# Antibody replacements against a thioredoxin domain-containing protein

Target, a thioredoxin domain-containing protein (residues unprefixed): MRRIVKFEKNDCNPCAMVSDLLDKKGVEYERVNPFDNPEMAVKYRVRSVPTVILFEENKEIKRTIGFKPEEINEIISMI

Starting antibody Fv (heavy chain H:, light chain L:, each numbered sequentially): VH: EVQLVQSGAEVKKPGSSVKVSCKASGGDSSEGAVSWVRQAPGQGLEWMGAINLSTGRTNYAQKFQGRVTITADESTSTAYMELSSLRSEDTAVYYCARRVYRGRAVDYWGQGTLVTVSS VL: NFMLTQPHSVSESPGKTVTISCTRSSGGSFGNNIQWYQQRPGSAPTTVIYEATKRASGVPDRFSGSIDSSSNSASLTISGLKTEDEADYYCQSYDSSPRHYVFGGGTKLTVL

The predicted pose of the binder on its target:
């Protein structure tokens, strides 16, 4: 089973644009804010937000950094 | 603000089916998701399943797979949950909960529908 | 597949602070997909915290949420307890495999 994790922060326009795209496509995703949860950002080696990661089990399949609609739509299609 | 109004209480016999409605007002009926959650007397909240309103995709809890059907009618802003092959253990209050995607995932809850299954 | 474990009950005096925990079973870690609901007897649940730390509209700022992924837990903290805070509290998260919602067992808060 595949899952999407989105790394984000408050008051981040590109983060909101990624969420708007995922939400409109009806995609459920895990949300992680490194300020609330720094250990998860370290665990997945996330250095900037927004970052969207597609996992299968615990294996990373694909990652996109920033608001890149074509890459995000590709991740959505791979669920 | 989104308001959810559910259909009225029902009394059912074992082996029958029930269909509960959940009508939304004050929101965009084409976006978000509707979950159905039940609560048996004196018990906690139990998630049954959900429908994504944008895609029509449904997900059901394993316990209810094969007995529950969740649908939605965008034209009336109404979601439905049908539970078949009712047993006495299905006696509960059934809630709908709607998550609206206006940049934040806040759930709004219906008032609940009591379904009593008795012989 | 994971479960959310809450204490069955907690109690504290008016004016004090209480913390209700929500611990995810072994496996993955929490993200910010955790909600807290308040339910008074005979009423539908209402949202108090969403996305781990954000208060729903109309919820007093004495309610706060936090997460601790090292202990795989989330917490609801209520400061300045009032008798009207007496209710059942549920945490809820999302299991992305198999894309199910998961509720904790609920915690009865008594304000004495």
């Amino acid at each position: 089973m595949r899952r999407i994790v989105k790394f984000e922060k408050n008051d981040c326009n590109p983060c909101a644009m990624v969420s708007d795209l995922l939400d409109k496509k009806g995609v459920e995703y895990e949300r992680v804010n490194p300020f609330d949860n720094p250990e998860m950002a370290v665990k997945y080696r996330v250095r900037s937000v927004p970052t969207v990661i597609l996992f299968e089990e615990n294996k990373e399949i694909k990652r996109t950094i920033g608001f890149k609609p074509e890459e995000i739509n590709e991740i959505i299609s791979m669920i | 603000e989104v308001q959810l109004v559910q259909s009225g209480a029902e009394v059912k016999k074992p082996g029958s089916s029930v269909k509960v409605s959940c009508k939304a007002s004050g929101g965009d009926s084409s976006e978000g998701a509707v979950s159905w959650v039940r609560q048996a007397p004196g018990q906690g909240l139990e998630w049954m399943g959900a429908i994504n309103l944008s895609t029509g995709r449904t997900n059901y809890a394993q316990k209810f797979q094969g007995r529950v059907t969740i649908t939605a009618d965008e034209s009336t802003s109404t979601a439905y949950m049908e539970l078949s092959s009712l047993r006495s253990e299905d006696t509960a209050v059934y809630y709908c909960a709607r998550r609206v995607y206006r940049g934040r995932a806040v759930d709004y809850w219906g008032q609940g529908t009591l379904v009593t299954v008795s012989s | 597949n994971f479960m959310l474990t809450q204490p069955h009950s907690v109690s504290e005096s008016p004016g004090k602070t209480v913390t209700i925990s929500c611990t995810r079973s072994s496996g993955g870690s929490f993200g910010n997909n955790i909600q807290w609901y308040q339910q008074r007897p005979g009423s539908a649940p209402t949202t108090v915290i969403y996305e781990a730390t954000k208060r729903a509209s109309g919820v007093p700022d004495r309610f706060s949420g936090s997460i601790d992924s090292s202990s795989n837990s989330a917490s609801l903290t209520i400061s300045g307890l009032k008798t009207e805070d007496e209710a059942d509290y549920y945490c809820q998260s999302y299991d992305s495999s198999p894309r199910h919602y998961v509720f904790g067992g609920g915690t009865k808060l008594t304000v004495l």

All structures and changes in binding here come from prediction, not measurement.

## Design 1: H:E31->Y and H:N52->T

Problem: Is the variant with H:E31->Y and H:N52->T predicted to bind better, worse or the same as the starting reference?

Solution: Far worse. Originally, H:E31 has no steady target contact and H:N52 only grazes G26. The variant cannot be placed reliably, and these sparse contacts do not explain why.

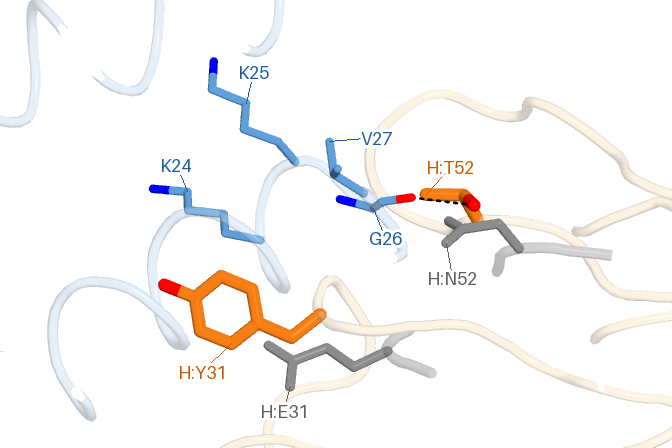
H:N52->T and H:E31->Y with target K24 to V27, showing old side chains in gray, new ones in orange and target residues in blue. Only one of the repeated predictions is pictured each time, with dashes for its possible hydrogen bonds; only those that persist from model to model count as bonds in the text.

## Design 2: L:G28->D and L:P98->F

Problem: With L:G28->D and L:P98->F, would you expect a stronger or weaker binder?

Solution: Stronger, by prediction. In CDR-L1, where glycine has no steady contact, L:D28 forms a salt bridge with K43 and a hydrogen bond with Y44. Either residue at L:98 only brushes M1. The aspartate plausibly helps, though neither replacement is tested alone. Both carry forward into the new reference.

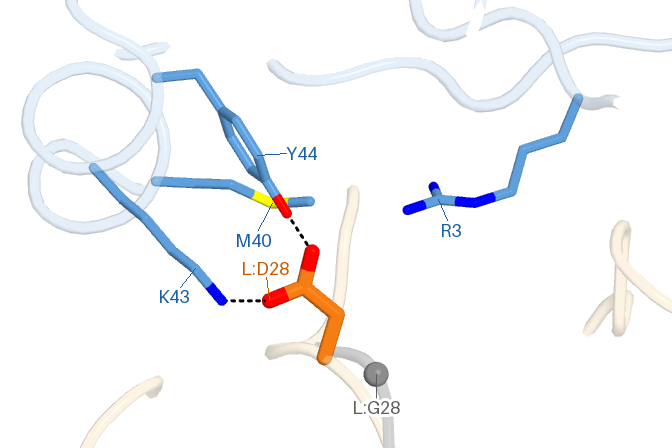
L:G28->D with target R3, M40, K43 and Y44.

## Design 3: L:S96->F

Problem: Does L:S96->F leave predicted binding better or worse than the reference?

Solution: Worse. In CDR-L3, phenylalanine adds packing against E28 and Y29 but cannot keep serine's hydrogen bond to E30. The pose shifts, and L:F30 and L:N32 lose backbone hydrogen bonds. The extra packing apparently does not compensate.

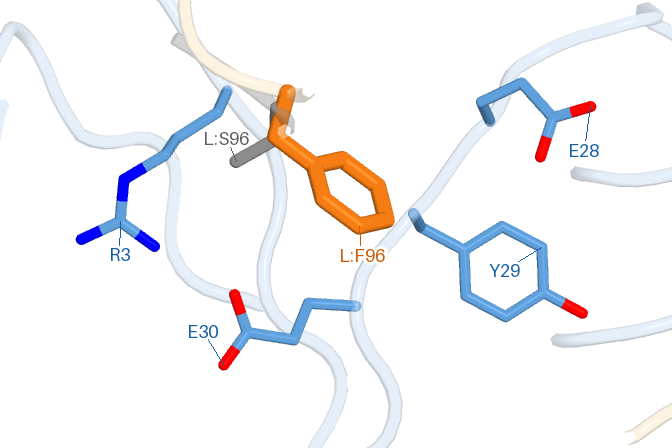
L:S96->F with target R3, E28, Y29 and E30.

## Design 4: L:N33->D

Problem: Is the L:N33->D variant better, worse or the same as the reference?

Solution: Predicted binding is far worse, with no reliable pose. L:N33 in CDR-L1 hydrogen-bonds to the backbone of Y29 and R31. Aspartate lacks the amide's donor group and would put negative charge beside E30, both likely penalties.

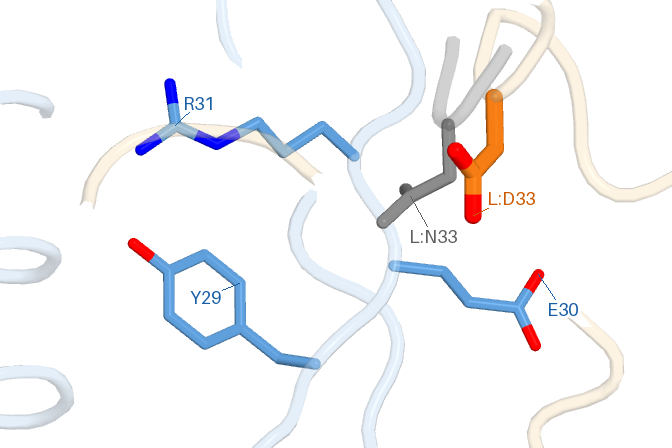
L:N33->D with target Y29, E30 and R31.

## Design 5: H:N52->H

Problem: Would H:N52->H give a stronger or weaker binder?

Solution: Stronger in the model, making this the new reference. Beforehand, the CDR-H2 asparagine hydrogen-bonds to the backbone of G26. Histidine instead rests against G26 and bonds to the backbone of D23, suggesting that its ring usefully combines packing with polar contact.

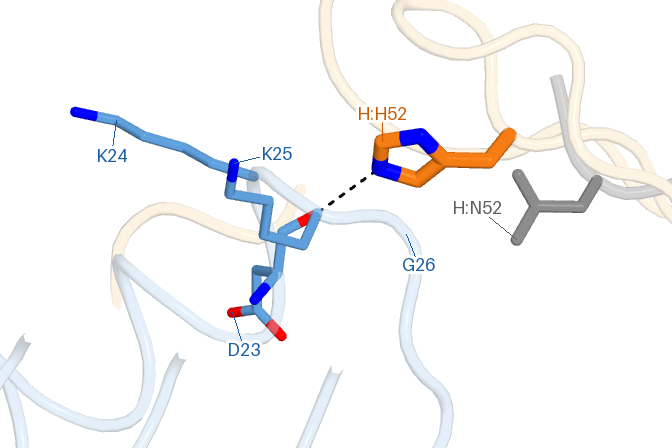
H:N52->H with target D23, K24, K25 and G26.

## Design 6: H:R57->Y and L:G31->S

Problem: Do H:R57->Y and L:G31->S leave predicted binding better or worse?

Solution: Much worse, and the pose is uncertain. H:R57 skims K25 to V27, while L:G31 lies near R31, V32 and N37. Serine might crowd CDR-L1, but the two effects cannot be separated.

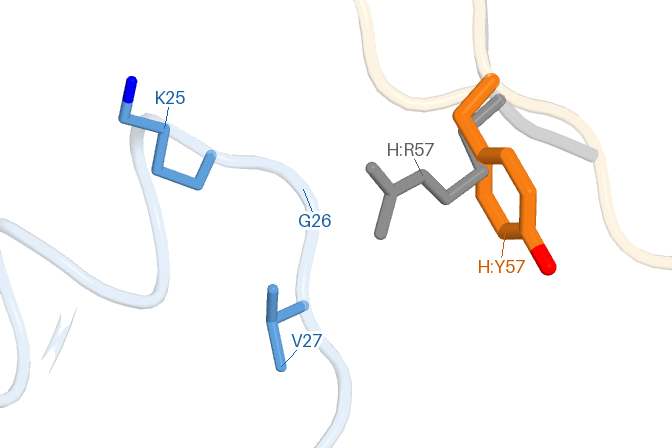
H:R57->Y with target K25, G26 and V27.

## Design 7: L:K54->S

Problem: Is the L:K54->S variant predicted to bind better, worse or the same?

Solution: Worse. The CDR-L2 lysine just reaches N10, whereas serine makes no steady contact, and L:N33 stops packing against R31. These small changes offer only a partial explanation.

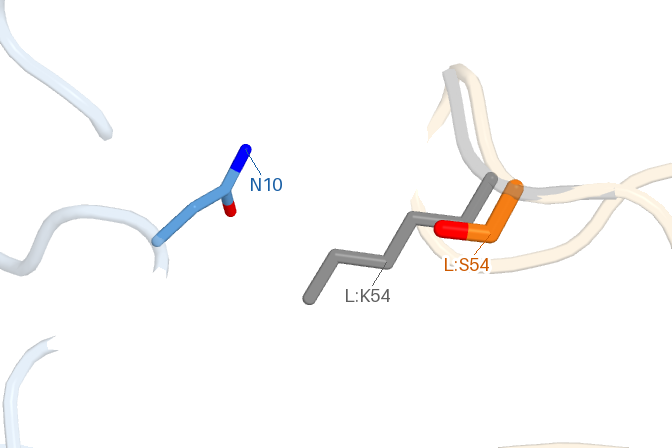
L:K54->S with target N10.

## Design 8: L:S96->Y and L:S97->M

Problem: With L:S96->Y and L:S97->M, would you call the result stronger or weaker?

Solution: Far weaker by prediction, without a dependable pose. L:S96 hydrogen-bonds to E30, while L:S97 only brushes M1 and R3. Two bulky side chains may crowd this stretch of CDR-L3, though neither can be blamed alone.

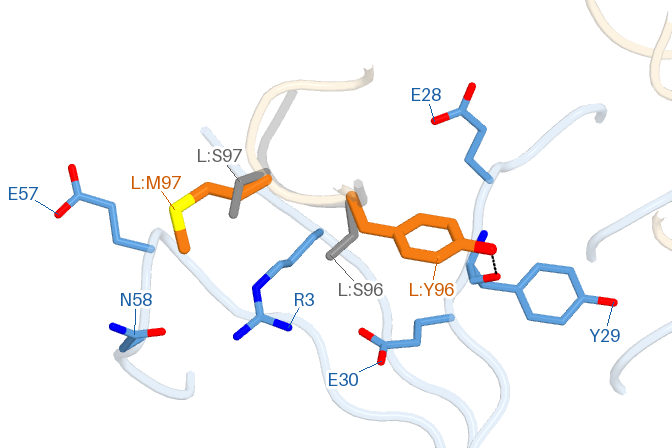
L:S96->Y and L:S97->M with target R3, E28 to E30, E57 and N58.

## Design 9: L:Y101->K

Problem: Does L:Y101->K leave computed binding better or worse?

Solution: Far worse. This CDR-L3 tyrosine packs against E28 and hydrogen-bonds to it. Lysine, despite its complementary charge, finds no steady contact, and L:Y94 and L:R99 also lose packing. The ring may help organize the loop.

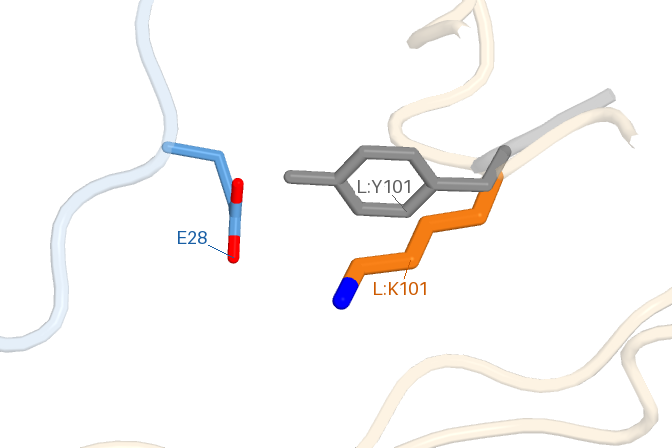
L:Y101->K with target E28.

## Design 10: H:R57->K and L:S96->D

Problem: Is the variant with H:R57->K and L:S96->D better, worse or the same?

Solution: It is predicted to be far worse and cannot be positioned confidently. Lysine preserves the charge at the lightly contacting H:57. Aspartate replaces the hydroxyl bonded to E30 with a like charge, so repulsion is a plausible but unisolated cause.

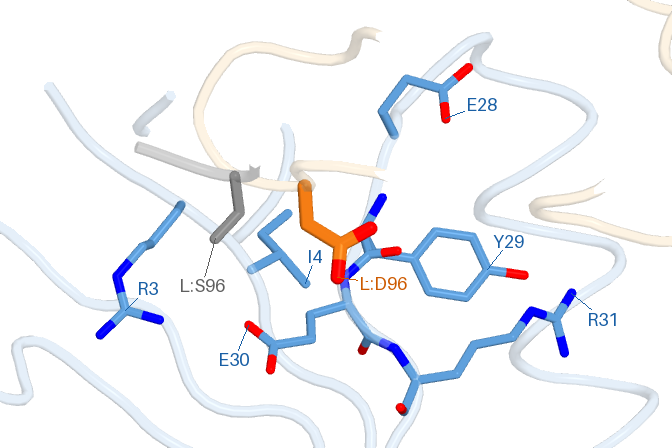
L:S96->D, laid onto the reference pose, with target R3, I4 and E28 to R31.

## Design 11: L:Y94->G

Problem: Would L:Y94->G make a stronger or weaker binder?

Solution: Much weaker in the prediction, with no trustworthy pose. The tyrosine lies against E28 and Y29. Glycine removes that surface and probably loosens CDR-L3.

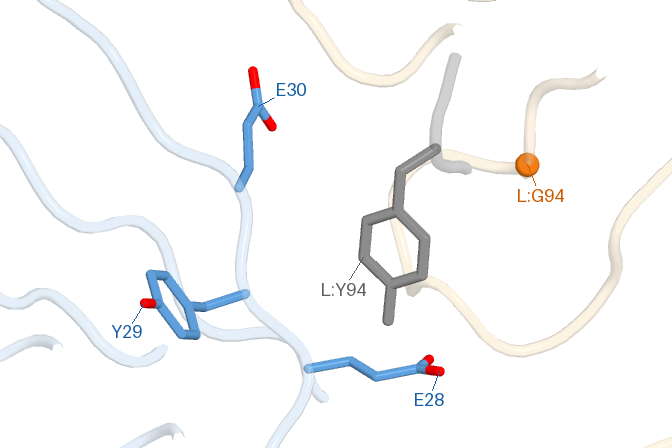
L:Y94->G with target E28, Y29 and E30.

## Design 12: H:Y101->F

Problem: Does H:Y101->F leave binding better or worse than the reference?

Solution: Neither; predicted binding looks about equal, and the reference keeps tyrosine. Both rings pack against D23 from CDR-H3, so the hydroxyl seems dispensable.

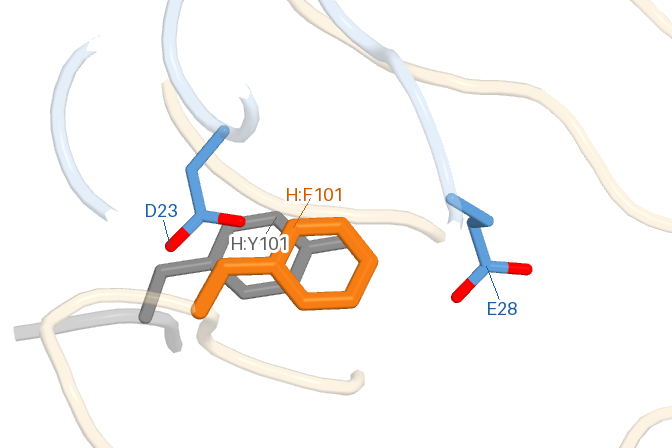
H:Y101->F with target D23 and E28.

## Design 13: L:N33->I

Problem: Is the L:N33->I variant predicted to bind better, worse or the same?

Solution: Far worse. Isoleucine still packs against E30 and R31 but loses the hydrogen bonds to the backbone of Y29 and R31. Together with the aspartate result, this suggests that the amide matters more than filling the space.

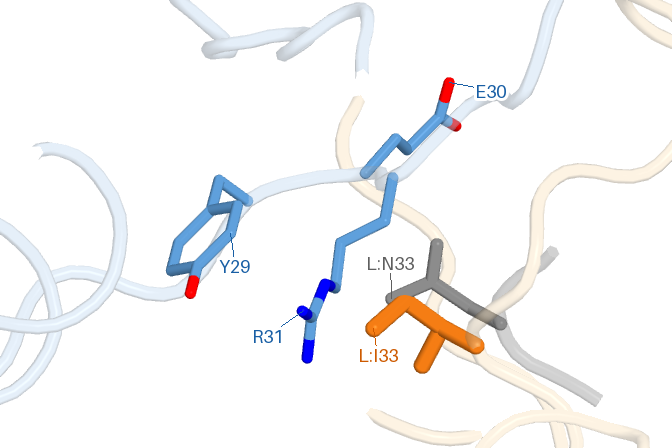
L:N33->I with target Y29, E30 and R31.

## Design 14: L:S29->L and L:E51->M

Problem: With L:S29->L and L:E51->M, would you expect stronger or weaker binding?

Solution: Far weaker, as modelled. Leucine loses serine's hydrogen bond to N37. In CDR-L2, methionine removes a negative charge near E8 and still touches R31, but gives up the salt bridge to it. L:F30 gains packing, yet it and L:N33 lose hydrogen bonding. The combined polar losses probably dominate.

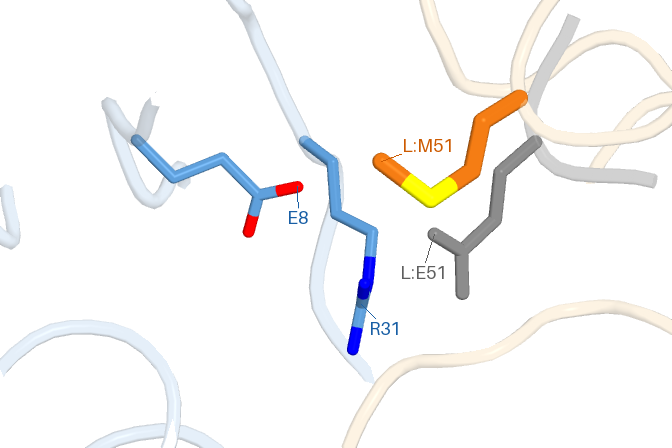
L:E51->M with target E8 and R31.

## Design 15: L:S96->F

Problem: Now that the reference carries H:H52, does L:S96->F leave predicted binding better or worse?

Solution: Worse again. The ring trades the E30 hydrogen bond for wider packing, and L:Y101 loses its bond to E28. New hydrogen bonds from L:T53 to D36 and L:K54 to N10 apparently fall short of compensating.

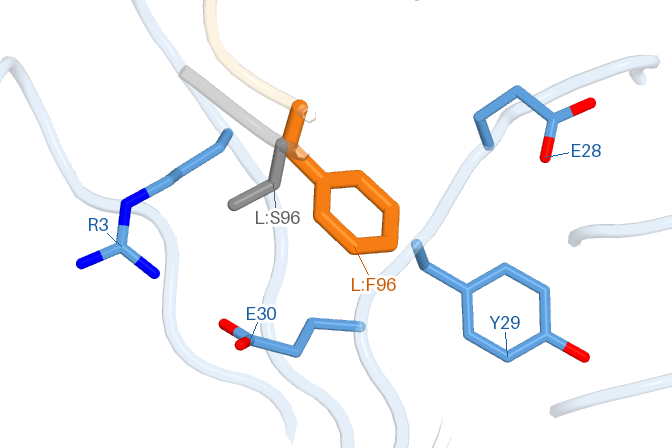
L:S96->F with target R3, E28, Y29 and E30.

## Design 16: L:N33->F and L:T53->N

Problem: Is the variant with L:N33->F and L:T53->N better, worse or the same?

Solution: Far worse by prediction, leaving the pose unresolved. Phenylalanine cannot reproduce asparagine's bonds to the target backbone, which fits the other L:33 results. L:T53 only grazes D36, and its replacement's share is unknown.

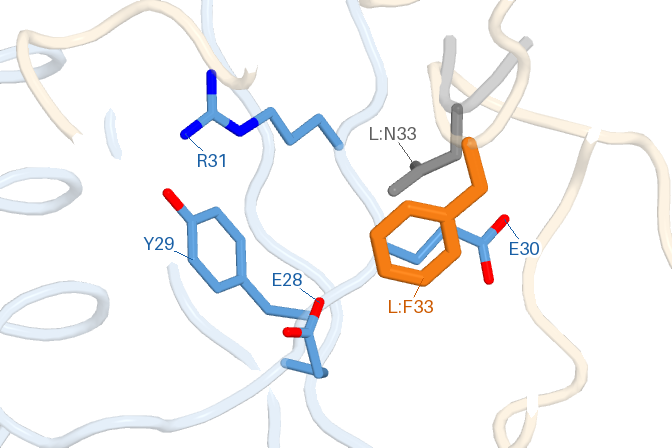
L:N33->F with target E28 to R31.

## Design 17: H:H52->A and L:S96->L

Problem: Would H:H52->A and L:S96->L give a stronger or weaker binder?

Solution: Far weaker in the model, with no convincing placement. Alanine cannot supply histidine's hydrogen bond to the D23 backbone, nor leucine serine's bond to E30. Either loss, or both, could be responsible.

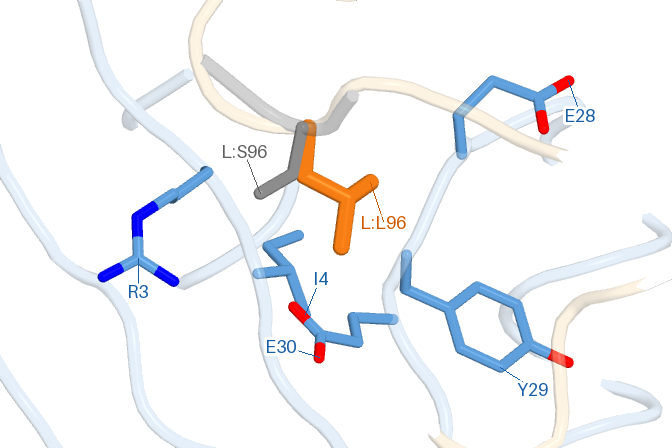
L:S96->L with target R3, I4 and E28 to E30.

## L:G28->D, L:P98->F and H:N52->H together

The best overall is design 5, which carries these three replacements. It is predicted to bind far better than the start, with moderate confidence in the modelled interface.

Its sequence: VH: EVQLVQSGAEVKKPGSSVKVSCKASGGDSSEGAVSWVRQAPGQGLEWMGAIHLSTGRTNYAQKFQGRVTITADESTSTAYMELSSLRSEDTAVYYCARRVYRGRAVDYWGQGTLVTVSS VL: NFMLTQPHSVSESPGKTVTISCTRSSGDSFGNNIQWYQQRPGSAPTTVIYEATKRASGVPDRFSGSIDSSSNSASLTISGLKTEDEADYYCQSYDSSFRHYVFGGGTKLTVL

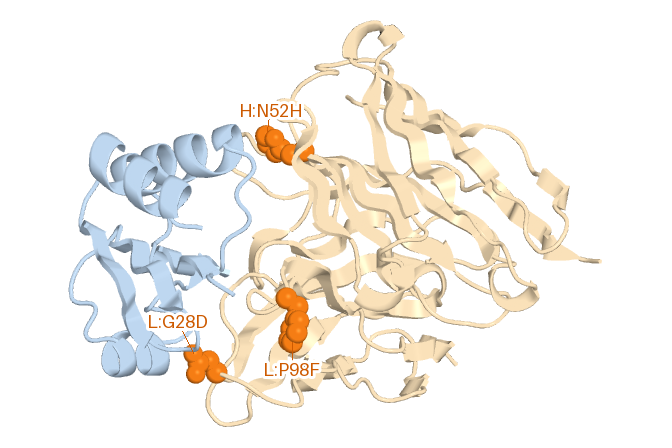
The whole final complex, with the target pale blue, the binder pale orange and side chains that differ from the start as orange spheres.

## What this target wants

The predictions favor precise polar contacts along target E28 to R31, made by the light chain. They favor an amide at L:33 for the target backbone, a small hydroxyl at L:96 for E30, and tyrosines at L:94 and L:101 against E28. The best model also has L:N32 bonding to the R31 backbone and D36, L:E51 pairing with R31, and L:S29 bonding to N37, though none is tested alone.

Around this core, they favor histidine at H:52 near D23 and G26, either tyrosine or phenylalanine at H:101, and probably an acid at L:28 facing K43 and Y44. They disfavor trading hydrogen bonds for hydrophobic bulk, placing acids beside E30, and removing the CDR-L3 tyrosine rings.